Engineer: The target is the probable glycerol dehydratase-reactivating factor small subunit from Citrobacter freundii.

Target sequence: MSLSSPGVHLFYHSRWQGTRVLDELCWGLEEQGVPCRAICCDDHDCALALGKLAAKSSTLRVGLGLNATGDIALTHAQLPEDRALVCGHTRAGTAQIRTLGANAGQLVKVLPFSEIK

Starting antibody Fv: VH: QVQLQQSGPRLVRPSQTLSLTCAISGDSITNSKADWSWIRQSPSRGLEWLGRTLVDKKVENDYAVSVKSRITVNPDTSRNQFTLQLNSVTPEDTALYYCARENLYDDDSEGEYLAYWGQGTLVTVSS VL: QSALTQPASVSGSPGQSITISCTGTSSDIQYTNAVNWYQQHPDKAPKVLLYEVSERASGVSSRFSGSKSGNTASLTISGLQAEDQADYHCSSYDSNLEEVFGGGTKLTVL

Predicted structure:
């Protein structure tokens, strides 16, 4: 893997710092060959808003958001502000969180990046 | 060590408001790794989750559908406690009421569960 | 009635193993690993034993183990001891993310 490989960014509320939730999301993505970069961000209450910010910061233009209440949203920088690709929640448990990460990785690989810029 | 101490009246008349308090020691109600819940237990319904409060930059509450129209959970950060208010009670609300701290994914907990419980308050709703 | 179904009672002798079942819907059990187990002695609050189906909470003996298959989660207690005599409750989060509990199982150690 190159030193500056692109990846999906995960913007998460600080209460999740050091938790297995972050690891399971990123491990799910990495199982699909998609690197994950987790960044602490308390700027928004809404998981989708965090996901959009993450997406806009990523060269893959895809982002994950995890808010204080445990809502998880996957979205794309070019989707409407109110549109998520996938939603989840931490109360579904670590196996479901891992699956969400893996599904996010699968979705990233099938999106037509040449059309998105 | 985390301890939850409950207080409040044990007898409430129908149509009135049940009000209970849970005082926290050994932790802060603003702990970012915890949610604070009320649960009740009766012979007919067993354990029944009523609602939770999360105190972060703002208060986020989540209530069980069965009581959502009647319940309020209020955190009090200055006293390090939280209260349950259940309006318009009937004899069906007679139960043993518990407060609890819900752990969220931390070093010792890789899941969400009710880790610390108060001792319980038996509330009888009777005329 | 409880969203999760448990047997009302089970019994065993010291040193034996017993299993307590918890049956729910696919959304409550099969398609989640957020299944917890609580032990409750008489006149005491519940105490968590297992979370995430099979993970032991801090300080819980390895005699307690958990599993699930289909819509049924199971708590197994090996090497039964007198102090294991208690009520046992399973819990999960339903599709509305509300915590739901089983009706409880009274374990008698004979």
């Amino acid at each position: 893997m190159s030193l500056s490989s692109p990846g999906v960014h995960l913007f998460y509320h600080s209460r999740w710092q050091g938790t297995r939730v972050l690891d399971e999301l990123c491990w799910g993505l990495e199982e699909q060959g998609v690197p994950c970069r987790a960044i602490c961000c308390d700027d928004h209450d809404c998981a989708l808003a965090l996901g959009k910010l993450a997406a806009k910061s990523s060269t893959l233009r895809v982002g994950l958001g995890l808010n204080a209440t445990g809502d998880i949203a996957l979205t794309h920088a070019q989707l409407p502000e109110d549109r998520a690709l996938v939603c989840g929640h931490t109360r579904a448990g670590t196996a479901q969180i891992r699956t969400l990460g893996a599904n996010a990785g699968q979705l990233v690989k099938v999106l037509p990046f040449s059309e998105i810029k | 060590q985390v301890q939850l101490q409950q207080s409040g009246p044990r007898l409430v008349r129908p149509s009135q408001t049940l009000s209970l308090t849970c005082a926290i020691s050994g932790d802060s109600i603003t702990n970012s790794k915890a949610d604070w819940s009320w649960i009740r237990q009766s012979p007919s319904r067993g354990l029944e989750w009523l609602g939770r409060t999360l105190v972060d930059k703002k208060v986020e509450n989540d209530y069980a559908v069965s009581v959502k129209s009647r319940i309020t959970v209020n955190p009090d950060t200055s006293r390090n406690q939280f209260t349950l208010q259940l309006n318009s009670v009937t004899p069906e609300d007679t139960a043993l009421y518990y407060c609890a701290r819900e752990n969220l994914y931390d070093d010792d907990s890789e899941g969400e569960y009710l880790a610390y419980w108060g001792q319980g308050t038996l509330v009888t709703v009777s005329s | 009635q409880s969203a999760l179904t448990q047997p009302a009672s089970v019994s065993g002798s010291p040193g034996q193993s017993i299993t307590i079942s918890c049956t729910g819907t696919s959304s409550d059990i099969q398609y989640t690993n957020a299944v917890n187990w609580y032990q409750q002695h008489p006149d005491k609050a519940p105490k968590v034993l297992l979370y995430e189906v099979s993970e032991r909470a801090s300080g819980v003996s390895s005699r307690f183990s958990g599993s699930k298959s289909g819509n049924t989660a199971s708590l197994t207690i090996s090497g039964l001891q007198a102090e294991d005599q208690a009520d046992y409750h399973c819990s999960s989060y339903d599709s509305n993310l509300e915590e739901v509990f089983g009706g409880g199982t009274k374990l008698t150690v004979l």

Analyst: Every structure and binding outcome here comes from prediction, and none from measurement.

Engineer: Numbering each chain sequentially, does L to N at position 97 of VL raise binding?

Analyst: It does in the prediction, and this mutant becomes the parent. Both side chains rest against target H89, so the contacts don't explain the gain. A polar neighbour may simply suit that histidine better.

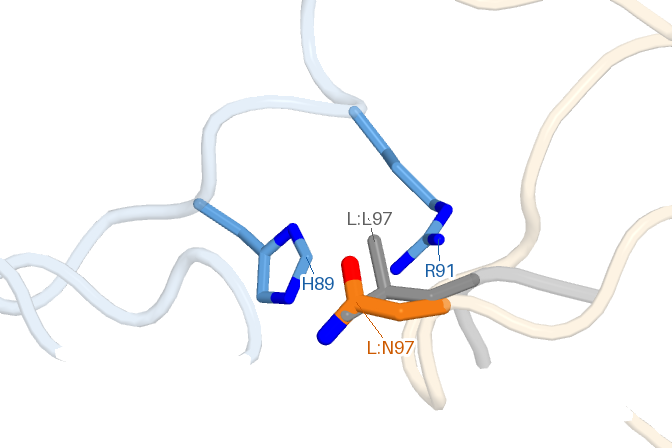
VL L to N at position 97, with the old side chain gray, the new one orange, and target H89 and R91 blue. Throughout, dashed lines are the polar contacts of just the one model drawn; a bond that most other predictions lack is treated as absent in the text.

Engineer: How would you classify the effect of S to Y at position 32 of VH?

Analyst: Predicted binding decreases. Either residue touches target R15 and hydrogen-bonds to it through the backbone. However, neighbouring VH K33 loses its bonds to the backbone of target R15 and Q17, and VH A34 loses its bond to that arginine. The bulky ring may unsettle the loop.

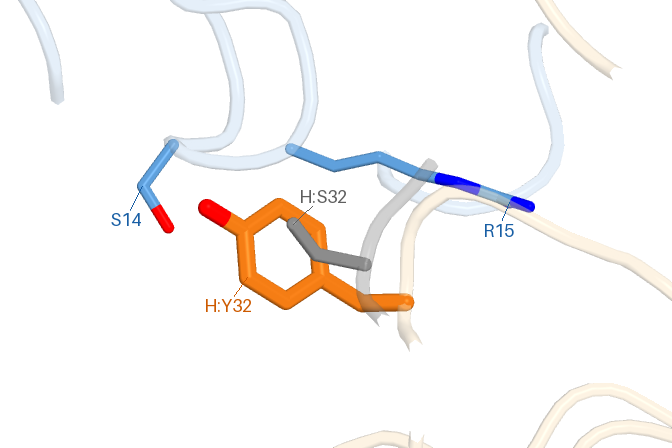
VH S to Y at position 32, beside target S14 and R15.

Engineer: Is the mutant with A to Y at position 34 of VL stronger or weaker than the parent?

Analyst: Neither; it's predicted to be about on par. Alanine only grazes target R91, A92 and G93, whereas tyrosine lies against R91, G93 and T94. Elsewhere, VH gains contacts with target T19 and R20 and sheds some with R15 and T69, so the changes may cancel. The parent stays.

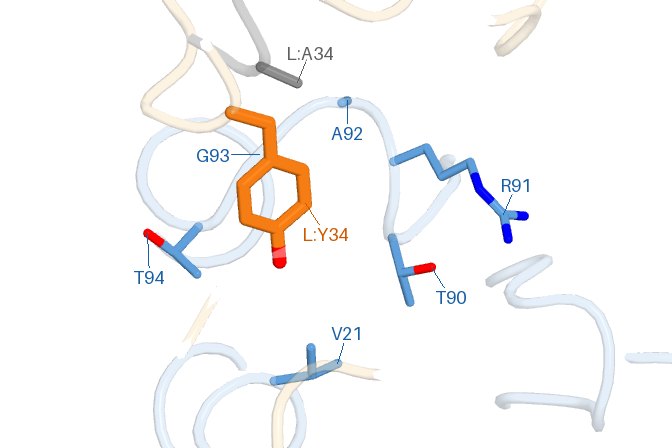
VL A to Y at position 34, with target R91, G93 and T94.

Engineer: Can I order N to T at position 97 of VL without worrying about losing binding?

Analyst: Yes, binding is expected to hold steady. Threonine meets target H89 as asparagine does, which fits a preference for small polar side chains here. With no clear gain, the parent keeps asparagine.

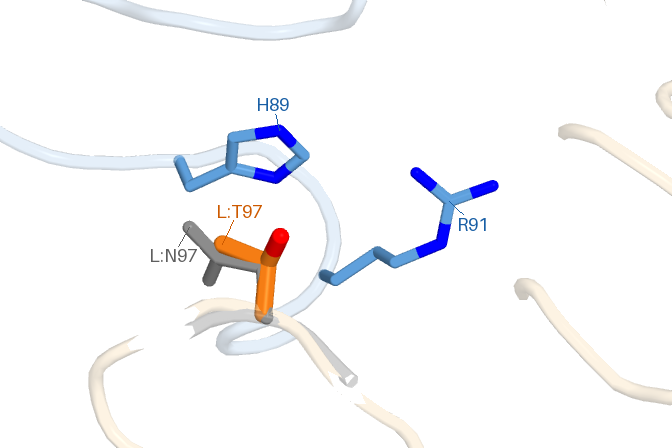
VL N to T at position 97, near target H89 and R91.

Engineer: Rate K to D at position 33 of VH: helps, hurts, or neutral?

Analyst: It hurts predicted binding. Lysine hydrogen-bonds to the backbone of target R15 and Q17, while aspartate finds no lasting contact. The swap both removes a hydrogen-bond donor and reverses the charge, and this mutant alone can't separate those effects.

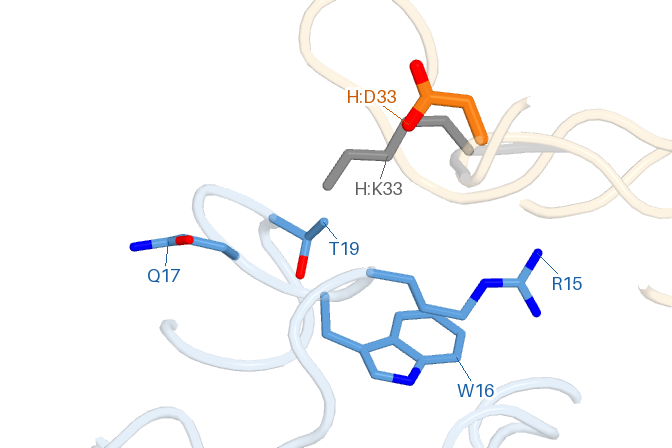
VH K to D at position 33, with target R15, W16, Q17 and T19.

Engineer: Tell me whether Y to F at position 105 of VH raises binding.

Analyst: It doesn't; computed binding is flat, and tyrosine stays. Tyrosine sits against target V21 and T94 and hydrogen-bonds to the T90 backbone. Phenylalanine gives up that bond but touches target W16 and T19 as well as V21 and T94. Filling this patch seems to matter more than the hydroxyl.

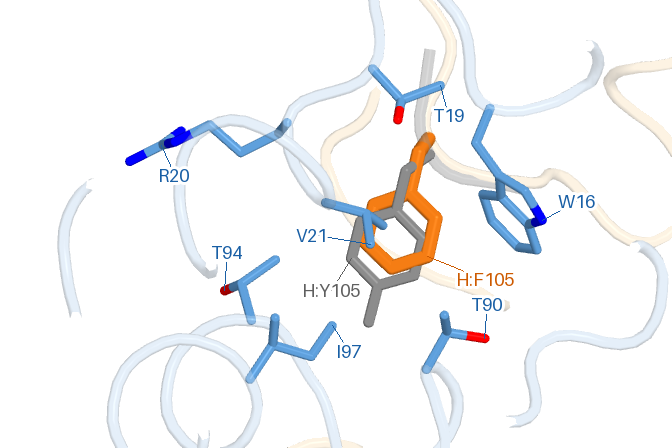
VH Y to F at position 105, among target W16, T19, V21, T90 and T94.

Engineer: Classify these swaps together: A to Q at position 34 and L to Y at position 104 of VH, plus Y to W at position 93 of VL.

Analyst: Predicted binding decreases sharply. VH Q34 loses alanine's backbone bond to target R15. VH Y104 presses on target R15 and W16, which leucine only brushes, and bonds to T90. VL W93 keeps the contact with target R91. Meanwhile, VH S32 and K33 lose contacts with target R15, and VH R52 now sits near its like charge. Crowding around that arginine is plausible, but no single swap can be blamed.

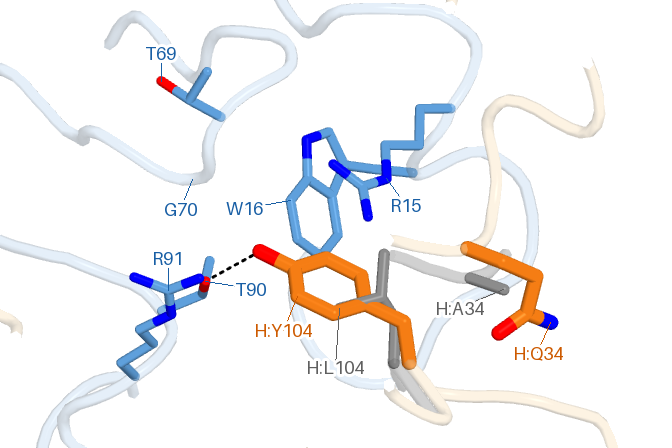
VH L to Y at position 104 and A to Q at position 34, with target R15, W16 and T90.

Engineer: Is binding stronger or weaker with R to W at position 52, L to N at position 104 and Y to L at position 105, all in VH?

Analyst: Neither; it's modelled as roughly level, so the parent stands. VH W52 rests on target T69, removing a positive charge from beside R91. VH N104 loses leucine's faint touch on target R15 and W16. VH L105 trades tyrosine's contacts at target V21, T90 and T94 for R15, W16 and T19. VH D35 also loses its salt bridge to target R91, so losses may offset any relief from repulsion.

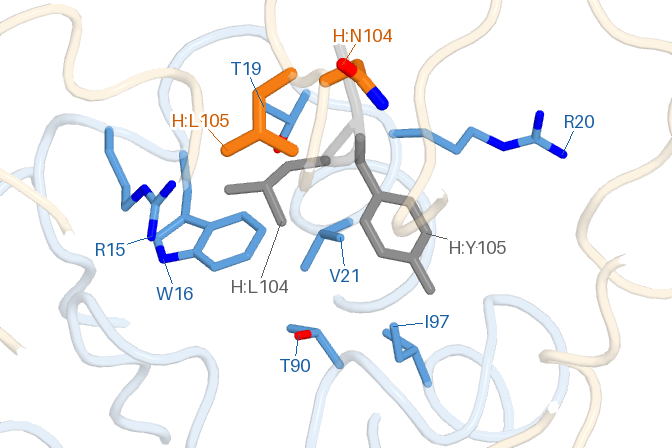
VH Y to L at position 105 and L to N at position 104, with target R15, W16, T19 and V21.

Engineer: Can I safely order E to Y at position 112 of VH, with N to V at position 33 and Y to W at position 93 of VL?

Analyst: Yes, predicted binding holds steady, though none of these is carried forward. VH Y112 still bonds to target T90 and touches R91, but without glutamate's salt bridge. VL V33 touches target Q96, giving up asparagine's packing and hydrogen bonds along G93 to A95. VL W93 stays against target R91. A new bond from VL N97 to target H89 may help compensate.

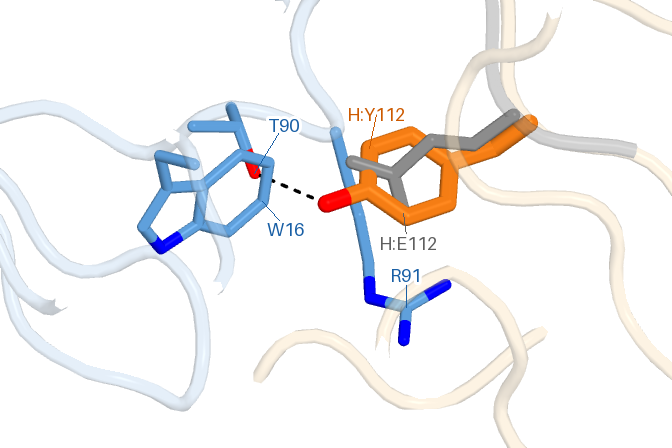
VH E to Y at position 112, beside target W16, T90 and R91.

Engineer: How do you rate A to D at position 34 of VL?

Analyst: It hurts, according to the prediction. Aspartate settles against target R91 and G93, which alanine hardly reaches, but forms no salt bridge. Since the larger tyrosine is tolerated, size is an unlikely cause. I'd infer a cost for partly burying an unpaired charge.

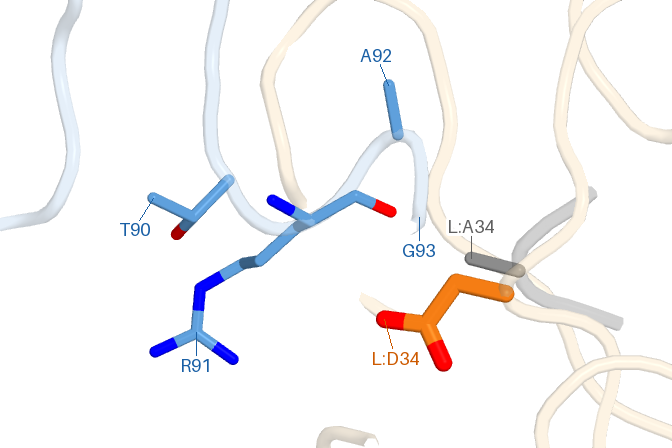
VL A to D at position 34, with target R91, A92 and G93.

Engineer: Does Y to F at position 93 of VL raise binding?

Analyst: It doesn't; it lowers predicted binding. Both rings lean on target R91, so that contact doesn't explain the drop. VH loses contacts with target H13, R15 and T69, but the same losses occur in neutral mutants. The hydroxyl appears useful, for reasons that remain unclear.

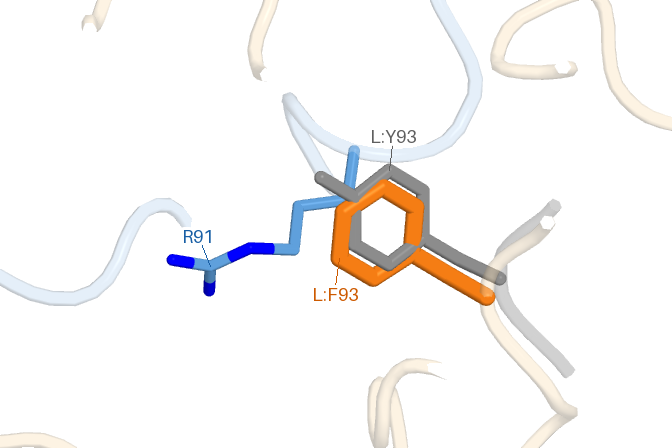
VL Y to F at position 93, next to target R91.

Engineer: With K to G at position 33 of VH, is binding increased, decreased or unchanged?

Analyst: Essentially unchanged in the prediction, and lysine stays. Glycine gives up the bonds to the backbone of target R15 and Q17 and only skims R15. Those bonds therefore look dispensable, suggesting that aspartate's penalty comes from its own charge or shape.

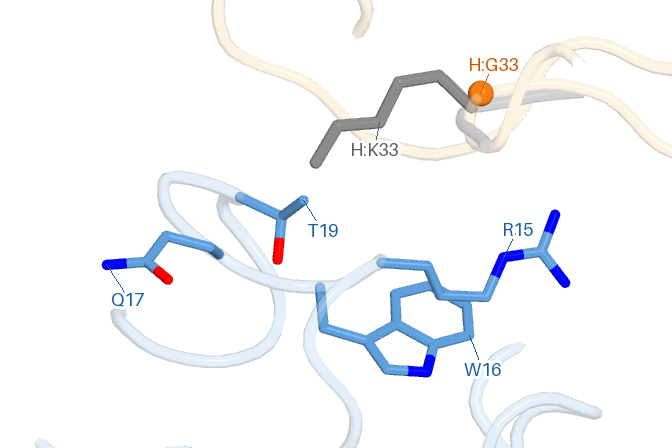
VH K to G at position 33, near target R15 and Q17.

Engineer: Take D to S at position 56 and E to Y at position 60 of VH, with T to S at position 32 of VL. Stronger or weaker?

Analyst: Stronger, as modelled, and this mutant becomes the parent. VH E60 touches target T69 but sits near D45, acid beside acid. Tyrosine instead hydrogen-bonds to target D45 and lies against A68 and T69. VH S56 loses aspartate's bond to target H13, and VL S32 loses threonine's bond to the target A92 backbone. Replacing repulsion with a hydrogen bond could explain the gain, but no mutant isolates that swap.

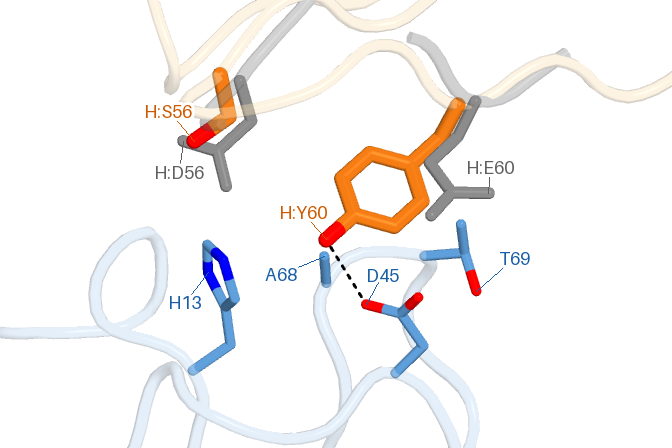
VH E to Y at position 60 and D to S at position 56, with target H13, D45, A68 and T69.

Engineer: Can I order E to D at position 112 of VH without losing binding?

Analyst: Yes, binding is expected to improve, and the swap is kept. Aspartate retains the salt bridge to target R91 while dropping glutamate's packing there and its bond to target T90. The shorter, less flexible side chain may pair the charges at lower cost, though the contacts alone don't establish that.

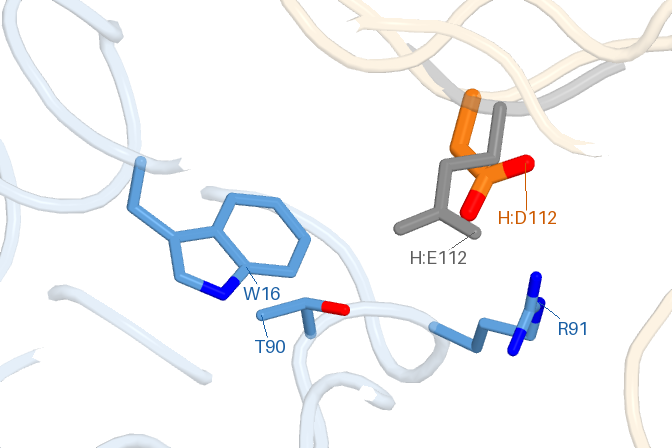
VH E to D at position 112, with target W16, T90 and R91.

Engineer: Which design is best overall?

Analyst: That last mutant, which is predicted to bind far better than the start. Its VH carries D to S at position 56, E to Y at position 60 and E to D at position 112. Its VL carries T to S at position 32 and L to N at position 97.

Final sequence: VH: QVQLQQSGPRLVRPSQTLSLTCAISGDSITNSKADWSWIRQSPSRGLEWLGRTLVSKKVYNDYAVSVKSRITVNPDTSRNQFTLQLNSVTPEDTALYYCARENLYDDDSEGDYLAYWGQGTLVTVSS VL: QSALTQPASVSGSPGQSITISCTGTSSDIQYSNAVNWYQQHPDKAPKVLLYEVSERASGVSSRFSGSKSGNTASLTISGLQAEDQADYHCSSYDSNNEEVFGGGTKLTVL

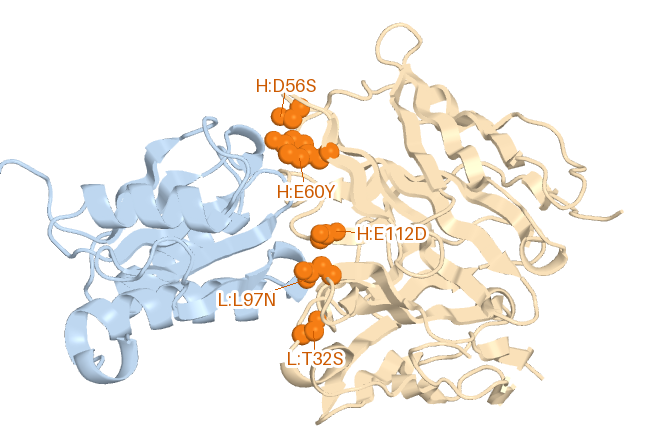
The final complex, with the target pale blue, the binder pale orange and the side chains that differ from the start as orange spheres.

Engineer: What does this target want from a binder?

Analyst: The predictions favor acids paired with its arginines: VH D35 with target R15 and R91, and VH E102 and the short D112 with target R91. Target D42 and D45 are met by VH K57 and K58, and the best design puts an uncharged, hydrogen-bonding ring, VH Y60, beside target D45.

They also favor keeping an aromatic at VH 105 over target W16 and V21, tyrosine rather than phenylalanine at VL 93, and a small polar residue at VL 97 beside target H89. VL N33 and E52 hold the target stretch from A92 to A95.

They argue against tyrosine at VH 32, aspartate at VH 33 or VL 34 and, more tentatively, added bulk at other positions around target R15. An arginine nearby doesn't guarantee that an acid helps, and extra contacts don't guarantee stronger predicted binding.